# Reading an antibody Fv interface on a diguanylate cyclase, edit by edit

The target is a diguanylate cyclase from Enterobacterales; the sequence may be one domain of it.

Target sequence: MCAAEDAPISLLLVDVDYFNKYNDNYGHPEGDRCLALLGNCLRESLTRDNQLVARYGGEEFALILPESDIQEALRLAQTIIRNVFSLHIEHAFSPFGRVTVSVGISTARAVDIAGSQQNIIIAADQALYQAKRGGRNRHAFVGV

Starting design, VH then VL: VH: EVQLQESGPSLVKPSQTLSLTCSVTGDSVTSDAWSWIRKFPGNKLEYMGYILKSGLTYYHPSLKSRISITRDTSKNQYYLQLNSVTTEDTATYYCAREYGLYWGQGTSVTVSS VL: DIVLTQSPATLSVTPGDSVSLSCRASQSVSDNLHWYQQKSHESPRLLIKYADELESGIPSRFSGSGSGTDFTLSINSVETEDFGMYFCQQDFILPLTFGGGTKLEIK

The two are predicted to dock like this:
């Protein structure tokens, strides 16, 4: 119980880069197929049974990583970015020429999340903003 | 082009609630994050808090018990409410797009009897 | 909270001088350090993002450097329009924080 209270929890927020342009130019059915491929790619990238992928919004996904510190979260974010890039989904309207994702990461102790569940989400969302402003197709981290 | 304009009282008595409005033009208040930042006498700047695109709010820990940030999509405005003010809350208050990309002109608020 | 210490507090110069302003963080903020300018009677304006990236529309006489805990804003050949307050700001760890500022004034 004491170890569980100090255990880290990581959150990854994943957003599809230039997805509005994707839909505008390939159509919404193709956009839906793209999101399905990405959801599957994210689920296949998980390494433990207690990790979850959920749709967080129209073009955003959340990965919840219990008992995962910042180093483990960073490795998974890098893997996700590489795996999505390797799908080679054409995106002629992206500067990358293909579909990419940006990832925002935050990590907190489980005991701190029990006190304020929104802070890890807010930090991860701010990290995602930084990844996008830094050029997309990358990750960033914001601590709580 | 996005523009931000603060409005509200310039003088508030101690123990009262400070209420400020930021009017946003040129973009939707739901399409981005929006901040309240204040500048104290002596040029100290402080992030008070922000409302995210999702509607979630973050508040500076020292203000959490008395601050509220809300928005009204029909008026394209977001608001600051700061309860139980003291003279230490005397400052110039700014609204800002995101975390400081664009700032309003600022509104000076004095807390005094 | 991360404390950003700016030095000097005031810097008096003649137009044409080149200057450097320091910002030191109480712990590493990686390259998540940004610089703002505030002239008299104006709102703050973003100059430099991520330590060394010049914001669009900012004159090339401004430049930034540093990472981790030690950061520098440099102005090559100060112009009369450059006088005012300069603040550093970090967004690596919540809460977001600003430095205490450096006032650049005419000698």
């Amino acid at each position: 119980m004491c170890a569980a209270e100090d255990a880290p929890i990581s959150l990854l927020l994943v957003d599809v880069d230039y997805f509005n342009k994707y839909n505008d130019n390939y159509g919404h059915p193709e956009g839906d197929r793209c999101l399905a491929l990405l959801g599957n790619c994210l689920r296949e990238s998980l390494t433990r049974d207690n990790q979850l992928v959920a749709r967080y919004g129209g073009e955003e996904f959340a990965l919840i990583l219990p008992e995962s510190d910042i180093q483990e979260a960073l490795r998974l974010a890098q893997t996700i970015i590489r795996n999505v890039f390797s799908l080679h989904i054409e995106h002629a309207f992206s500067p990358f020429g293909r579909v990419t994702v940006s990832v925002g990461i935050s990590t907190a102790r489980a005991v701190d999340i029990a006190g304020s569940q929104q802070n890890i989400i807010i930090a991860a969302d701010q990290a995602l903003y930084q990844a996008k402003r830094g050029g997309r197709n990358r990750h960033a981290f914001v601590g709580v | 082009e996005v523009q931000l304009q603060e409005s509200g009282p310039s003088l508030v008595k101690p123990s009262q609630t400070l209420s400020l409005t930021c009017s946003v033009t040129g973009d939707s208040v739901t399409s981005d994050a929006w901040s309240w930042i204040r500048k104290f006498p002596g040029n100290k700047l402080e992030y008070m808090g922000y409302i995210l695109k999702s509607g979630l709010t973050y508040y500076h820990p020292s203000l959490k018990s008395r601050i509220s940030i809300t928005r009204d999509t029909s008026k394209n405005q977001y608001y600051l409410q700061l309860n139980s003010v003291t003279t230490e809350d005397t400052a110039t208050y700014y609204c800002a797009r995101e975390y400081g990309l664009y700032w309003g002109q600022g509104t000076s608020v004095t807390v005094s009897s | 909270d991360i404390v950003l210490t700016q030095s000097p507090a005031t810097l008096s110069v003649t137009p044409g001088d080149s200057v450097s302003l320091s910002c030191r963080a109480s712990q590493s903020v990686s390259d998540n350090l940004h610089w703002y300018q505030q002239k008299s009677h104006e709102s703050p304006r973003l100059l430099i993002k991520y330590a060394d990236e010049l914001e669009s529309g900012i004159p090339s006489r401004f430049s930034g450097s540093g990472s981790g805990t030690d950061f520098t804003l440099s102005i090559n050949s100060v112009e009369t329009e450059d006088f005012g307050m300069y603040f550093c700001q970090q967004d690596f760890i919540l809460p977001l924080t600003f430095g205490g500022g450096t006032k650049l004034e005419i000698k």

Every structure here is a computer model, and every binding effect is a prediction scored from those models, not a measurement.

## VL Ile93 to Tyr with VL Leu94 to Asn

It seems that this pair of edits, placed in the starting design, is favorable to predicted binding. Both carry forward into the working design.

The two residues are neighbors in CDR-L3 (numbering is sequential along each chain). Ile93 packs against target Gly143, and Tyr93 keeps that contact while adding target Phe141. Leu94 sits against target Ala123 and Val142. Asn94 gives that up for a hydrogen bond to target Gln126, and the backbone pairing with Gly143 survives. Elsewhere, VH Leu56 loses Ile121 and VL Leu96 loses Gln126. A plausible reason for the gain is that an aromatic ring suits Phe141 and an amide suits Gln126, though the edits aren't separated here.

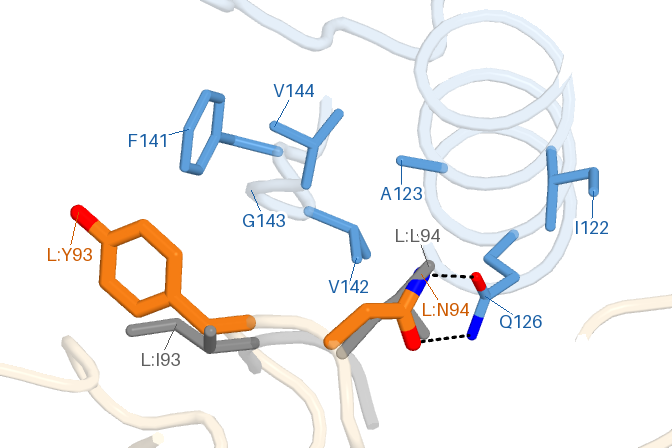
VL Ile93 to Tyr and Leu94 to Asn, old side chains gray and new ones orange, with target residues including Gln126, Phe141 and Gly143 in blue. Here and below, any dashes link polar atoms that lie close in one sampled model; a bond that most other predictions lack is treated as absent in the text.

## VH Leu52 to Gly with VL Asn94 to Lys

Introduced into this binder, the pair is a large setback for predicted binding. The working design stays as it was.

VH Leu52, in CDR-H2, packs on target Ile122 and Asp125. VL Asn94 holds its hydrogen bond to Gln126 and its backbone pairing with Gly143. With both edits in place, the model no longer settles on a trustworthy position for either new residue, so there are no new contacts to read. Glycine has no side chain with which to replace leucine's packing, which probably contributes. How much of the damage belongs to Lys94 can't be told.

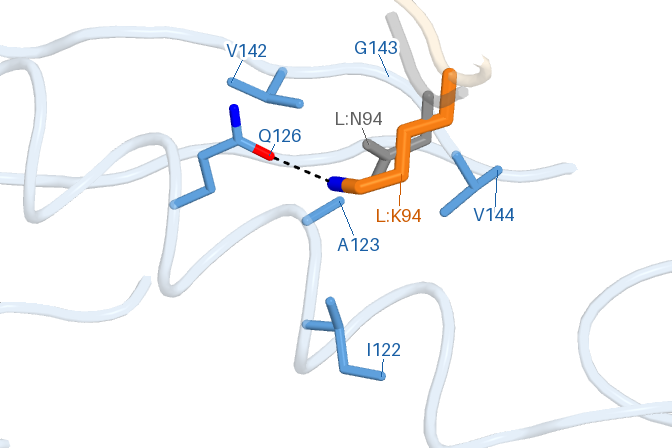
VL Asn94 to Lys, with target residues including Ala123, Gln126 and Gly143.

## VH Thr57 to Asp with VL Tyr93 to Ile

As a result of these two edits, affinity toward the target is predicted to be lost, by a plain margin. Neither is kept.

VH Thr57, in CDR-H2, only grazes target Ile122, and Asp57 does little more, brushing Gln118 and Ile122. The clearer change is in VL: Ile93 still packs on Gly143 but no longer reaches Phe141. VH Leu56 picks up Ile121, which isn't enough to rescue the design. The lost aromatic contact with Phe141 is a likely factor, but Asp57 came along too and may share the blame.

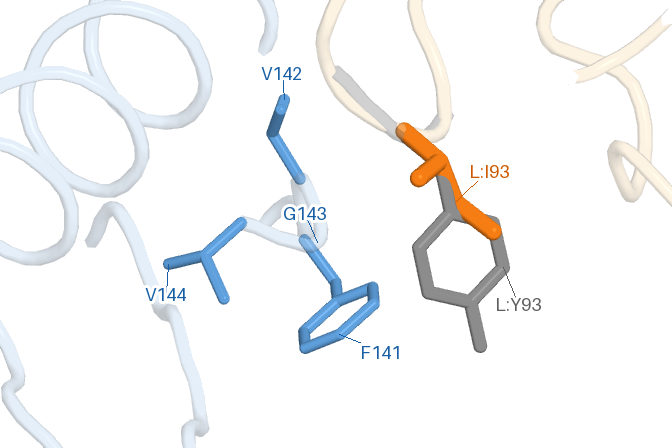
VL Tyr93 to Ile, with target Phe141, Val142, Gly143 and Val144.

## VL Asp91 to Asn, VL Phe92 to Glu and VL Asn94 to Gly

It seems that this trio, placed in the working design, is strongly unfavorable to predicted binding. The working design is unchanged.

All three sit in CDR-L3. Asp91 hydrogen-bonds to target Gln130 through both its backbone and its side chain. Phe92 packs on Phe141 and pairs backbone to backbone with Gly143. Asn94 bonds to Gln126 and also pairs with Gly143. After the edits, none of the three has a reliable modelled position. Glycine can't supply the side-chain bond that Asn94 makes to Gln126, which may be part of the loss, but three simultaneous edits leave the main culprit open.

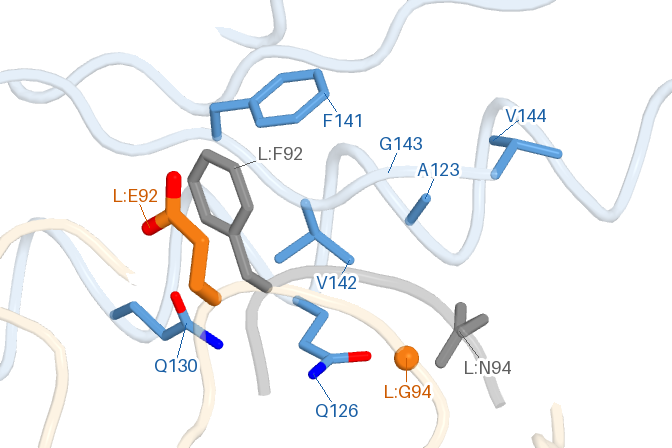
VL Phe92 to Glu and Asn94 to Gly, with target residues including Gln126, Phe141 and Gly143.

## VH Tyr99 to Arg, VH Leu101 to Pro and VL Asn32 to Lys

Introduced into this binder, the trio is a setback for predicted binding. Nothing carries forward.

In CDR-H3, Tyr99 packs on target Gln126 and Tyr129, whereas Arg99 merely brushes Gln130. Leu101 grazes Arg133, and Pro101 has no lasting contact. In CDR-L1, Asn32 hydrogen-bonds to Gln130; Lys32 only skims Gln130, Ala140 and Phe141. VH Glu98 also loses its hydrogen bond to Tyr129. Some packing appears elsewhere, with Ala33 on Tyr129, Leu52 on Gln126, and Leu56 trading Gln118 for Asp125. Adding positive charge near a target surface that already carries Lys132 and Arg133 is probably unhelpful.

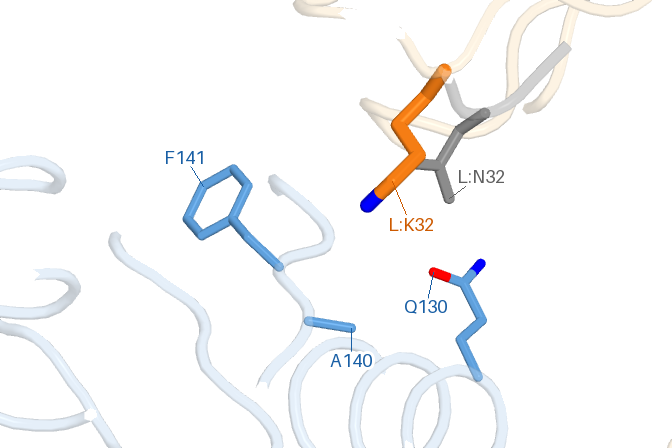
VL Asn32 to Lys, with target Gln130, Ala140 and Phe141.

## VH Leu101 to Phe with VL Asp91 to Pro

As a result of this pair, affinity toward the target is predicted to be lost, again plainly. The working design stands.

VH Leu101 has only a glancing contact with target Arg133, and Phe101 has no stable one. VL Pro91 keeps the backbone hydrogen bond to Gln130 but loses the side-chain bond that Asp91 made. Two unedited residues suffer as well: VL Asn32 drops its bond to Gln130, and VH Leu56 drops Gln118. Proline's side chain can't hydrogen-bond, so weaker hold on Gln130 is a reasonable explanation, without clearing Phe101.

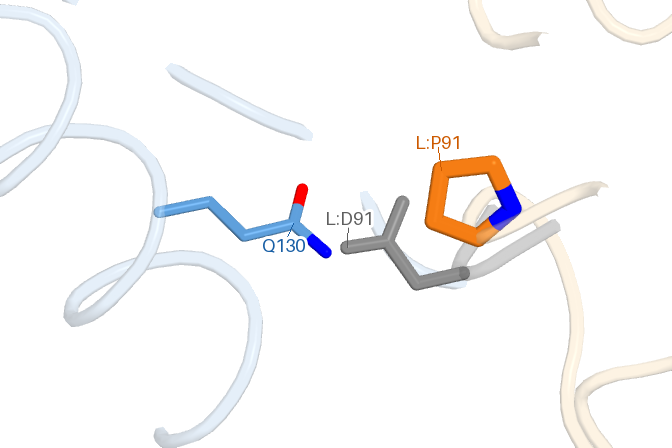
VL Asp91 to Pro, with target Gln130.

## VH Leu56 to Gln with VL Phe92 to Met

It seems that these edits, placed in the working design, are strongly unfavorable to predicted binding. Both are dropped.

VH Leu56, in CDR-H2, packs on target Gln118 and Ile122. Gln56 makes only light contact with target Tyr56, Ile121 and Ile122. VL Met92, by contrast, retains everything Phe92 had: packing on Phe141 and the backbone pairing with Gly143. The visible loss is therefore at VH 56, where a polar amide is likely a poorer partner for isoleucine than leucine is. That points to Gln56 without proving it.

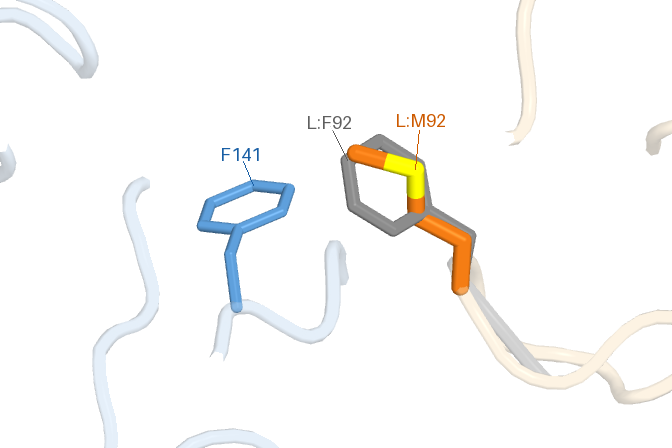
VL Phe92 to Met, with target Phe141.

## VH Ala33 to Tyr with VL Phe92 to Gln

Introduced into this binder, the pair is an improvement for predicted binding. Both edits join the working design.

VH Ala33, in CDR-H1, has no steady contact with the target. Tyr33 hydrogen-bonds to target Asp125 and packs on Asp125 and Tyr129. In VL, Gln92 swaps Phe92's packing on Phe141 for a side-chain hydrogen bond to the backbone of that same residue, and keeps the backbone pairing with Gly143. The new tyrosine turns an idle position into a contact, which probably helps, though Gln92 may contribute too.

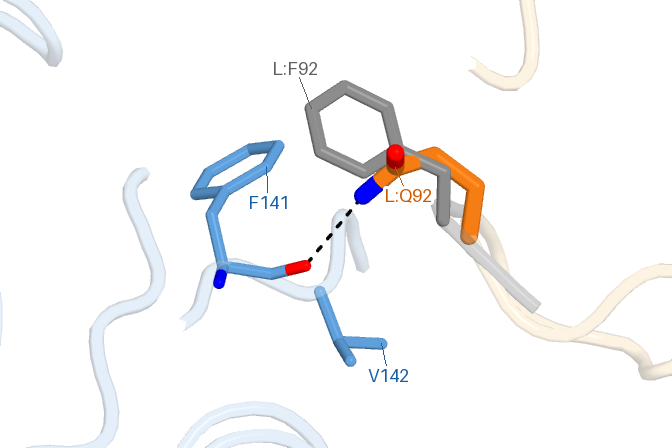
VL Phe92 to Gln, with target Phe141 and Val142.

## VH Leu52 to Arg with VH Tyr99 to Asp

As a result of these edits, affinity toward the target is predicted to be lost by a large margin. The working design doesn't change.

On paper the contacts look attractive. Arg52 forms a salt bridge with target Asp125 and still packs on it, while Asp99 forms one with target Arg133, as does the unedited VH Asp32. Against that, Arg52 gives up Ile122, Asp99 gives up packing on Gln126 and Tyr129, and VH Glu98 loses its hydrogen bond to Tyr129. The contacts alone don't explain so large a drop. It is a useful reminder that gaining salt bridges doesn't guarantee a better predicted interface.

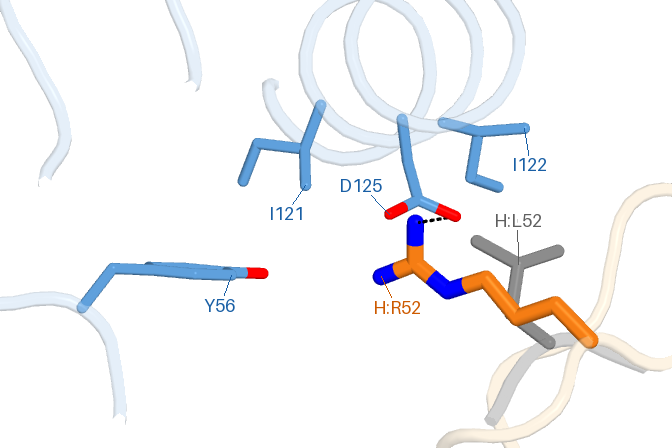
VH Leu52 to Arg, with target Tyr56, Ile121, Ile122 and Asp125.

## VH Tyr50 to Gly, VH Tyr99 to Asp and VL Tyr50 to Lys

It seems that this trio, placed in the working design, is favorable to predicted binding. All three edits carry forward.

VH Tyr50, in CDR-H2, hydrogen-bonds to and packs on target Gln126; Gly50 makes no steady contact. VL Tyr50, in CDR-L2, only grazes Gln130, and Lys50 makes no steady contact either. VH Asp99 packs on Tyr129 and Arg133 and forms a salt bridge with Arg133, while Glu98 again loses its bond to Tyr129. Opposite charge facing Arg133 is a sensible reason for the gain. Still, the same Asp99 sat in the previous, much weaker design, so its partners matter.

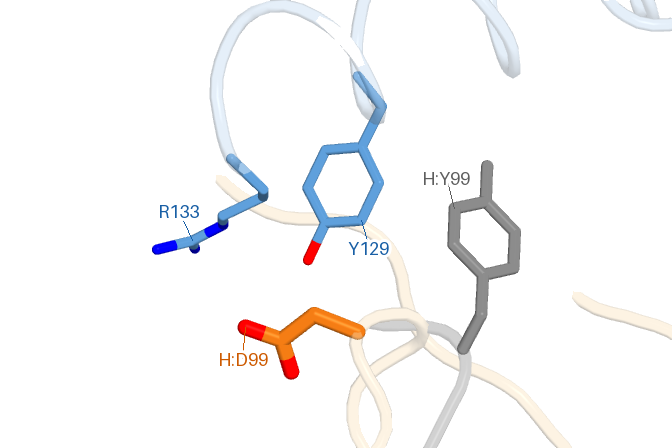
VH Tyr99 to Asp, the old binder laid onto the new pose, with target Tyr129 and Arg133.

## VH Asp32 to Phe, VH Tyr58 to Ser and VL Asn32 to Gln

Introduced into this binder, the trio is a setback for predicted binding. None is kept.

VH Asp32, in CDR-H1, hydrogen-bonds to target Tyr129 and forms a salt bridge with Arg133. Phe32 packs on Tyr129 but has neither of those. The other two edits keep their listed contacts: Ser58 still packs on Ile122, and VL Gln32 still bonds to Gln130. VH Tyr33 gains a bond to the backbone of Asp125, and Glu98 loses packing on Tyr129. Losing the negative charge opposite Arg133 is the likeliest reason.

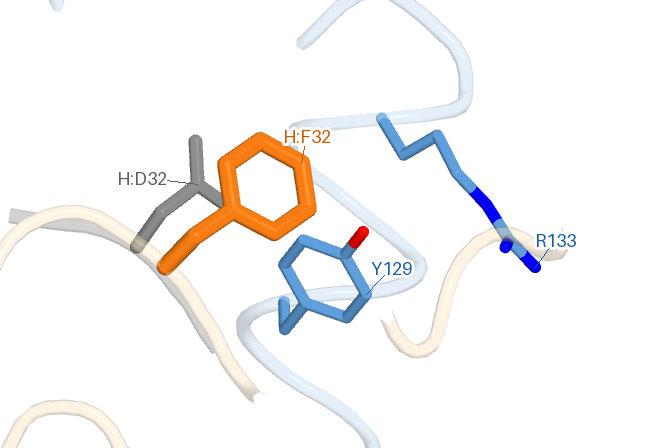
VH Asp32 to Phe, with target Tyr129 and Arg133.

## VH Asp32 to Phe, VH Tyr33 to Met and VH Asp99 to Asn

As a result of this trio, affinity toward the target is predicted to be lost. The working design stays put.

Here Phe32 only brushes target Tyr129 and Arg133. Met33 keeps Tyr129 but loses both the hydrogen bond to and the packing on Asp125. Asn99 has no steady contact, where Asp99 held Arg133 and packed on Tyr129. The interface partly compensates: VH Ser54 bonds to Asp125, and Glu98 takes up Tyr129 and a salt bridge with Arg133. Replacing two acids near Arg133 with uncharged residues probably costs more than this recovers.

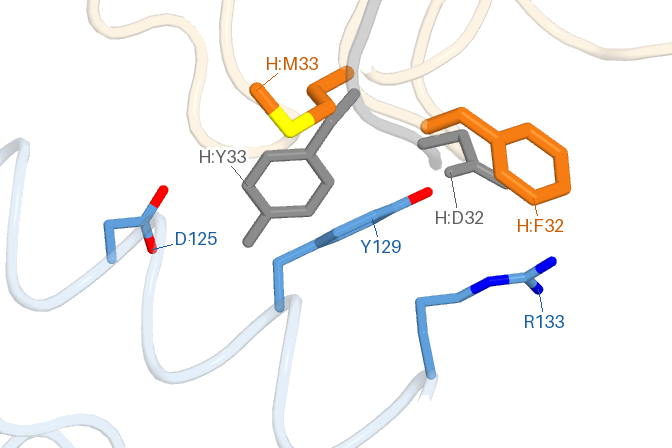
VH Asp32 to Phe and Tyr33 to Met, with target Asp125, Tyr129 and Arg133.

## VH Asp32 to Ser, VH Leu56 to Arg and VH Tyr58 to Asp

It seems that these edits, placed in the working design, are strongly unfavorable to predicted binding. All are set aside.

Ser32 barely meets target Tyr129 and lacks Asp32's salt bridge with Arg133. Arg56 packs on Ile121 in place of Ile122. Asp58 looks respectable, still packing on Ile122 and adding a hydrogen bond to Gln126, and VH Tyr33 gains packing on Gln126. A charged arginine in a spot lined by isoleucines is a plausible weakness, alongside the lost acid at 32, but the shares can't be separated.

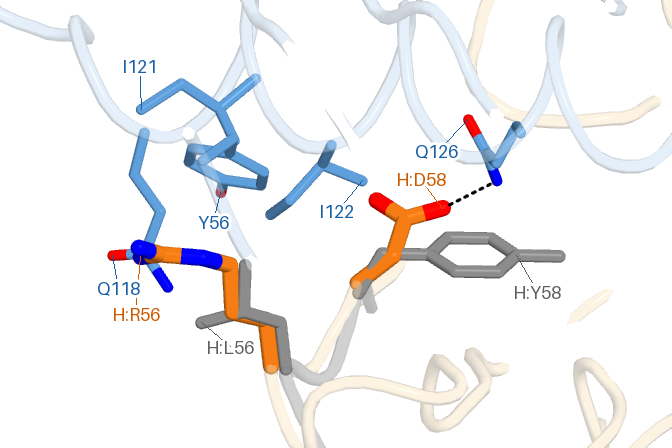
VH Leu56 to Arg and Tyr58 to Asp, with target residues including Ile121, Ile122 and Gln126.

## VH Tyr33 to Asn, VH Tyr58 to Ala and VH Glu98 to Gly

Introduced into this binder, the trio is an improvement for predicted binding. All three edits enter the working design.

Each edited residue touches less than before. Asn33 keeps target Tyr129 but loses Asp125, Ala58 only grazes Ile122 and Gln126, and Gly98 only grazes Tyr129. The gains are at neighbors: VH Ser54 hydrogen-bonds to Asp125, and Asp99 makes a backbone hydrogen bond to Tyr129 while losing its packing there. Leu52 moves from Ile122 to Gln126. Smaller side chains may allow this rearrangement, but the contacts don't settle why the result is better.

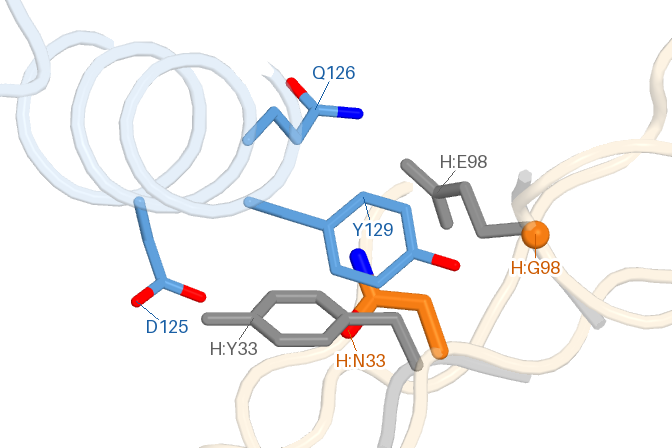
VH Tyr33 to Asn and Glu98 to Gly, with target Asp125, Gln126 and Tyr129.

## The final design

That last working design is the overall best, predicted to bind far better than the starting design, with a confidently modelled interface.

Final design, VH then VL: VH: EVQLQESGPSLVKPSQTLSLTCSVTGDSVTSDNWSWIRKFPGNKLEYMGGILKSGLTAYHPSLKSRISITRDTSKNQYYLQLNSVTTEDTATYYCARGDGLYWGQGTSVTVSS VL: DIVLTQSPATLSVTPGDSVSLSCRASQSVSDNLHWYQQKSHESPRLLIKKADELESGIPSRFSGSGSGTDFTLSINSVETEDFGMYFCQQDQYNPLTFGGGTKLEIK

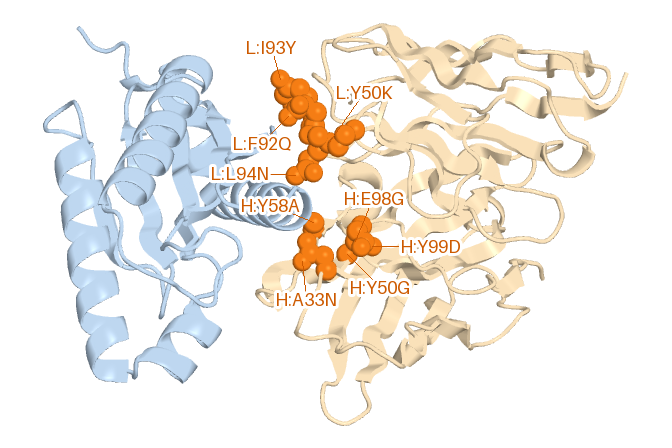
The whole final complex, target pale blue and binder pale orange, with side chains that differ from the start as orange spheres.

## What this target wants from a binder

The predictions favor leucine at VH 52 and 56, against the target's Ile122, Asp125 and Gln126. Glycine or arginine at 52, and glutamine or arginine at 56, all appear in designs that fall far behind, though always with other edits.

Near target Tyr129 and Arg133, they favor acids at VH 32 and 99. Phenylalanine or serine at 32, and arginine or asparagine at 99, appear only in losing designs. Asp99 still needs the right company, since it fails beside Arg52. VH 33 and 58 are less strict: Asn33 and Ala58 sit in the best design despite modest contacts.

In VL, the favored set is Asn32 and Asp91 for target Gln130, Gln92 and Tyr93 around Phe141 and Gly143, and Asn94 for Gln126. Lysine or glycine at 94 accompanies large predicted losses.

What to avoid is extra positive charge at contact positions near Lys132 and Arg133, polar or charged replacements for the CDR-H2 leucines, and counting contacts as proof. Most edits were tested in groups, so treat each preference as a lead to test singly.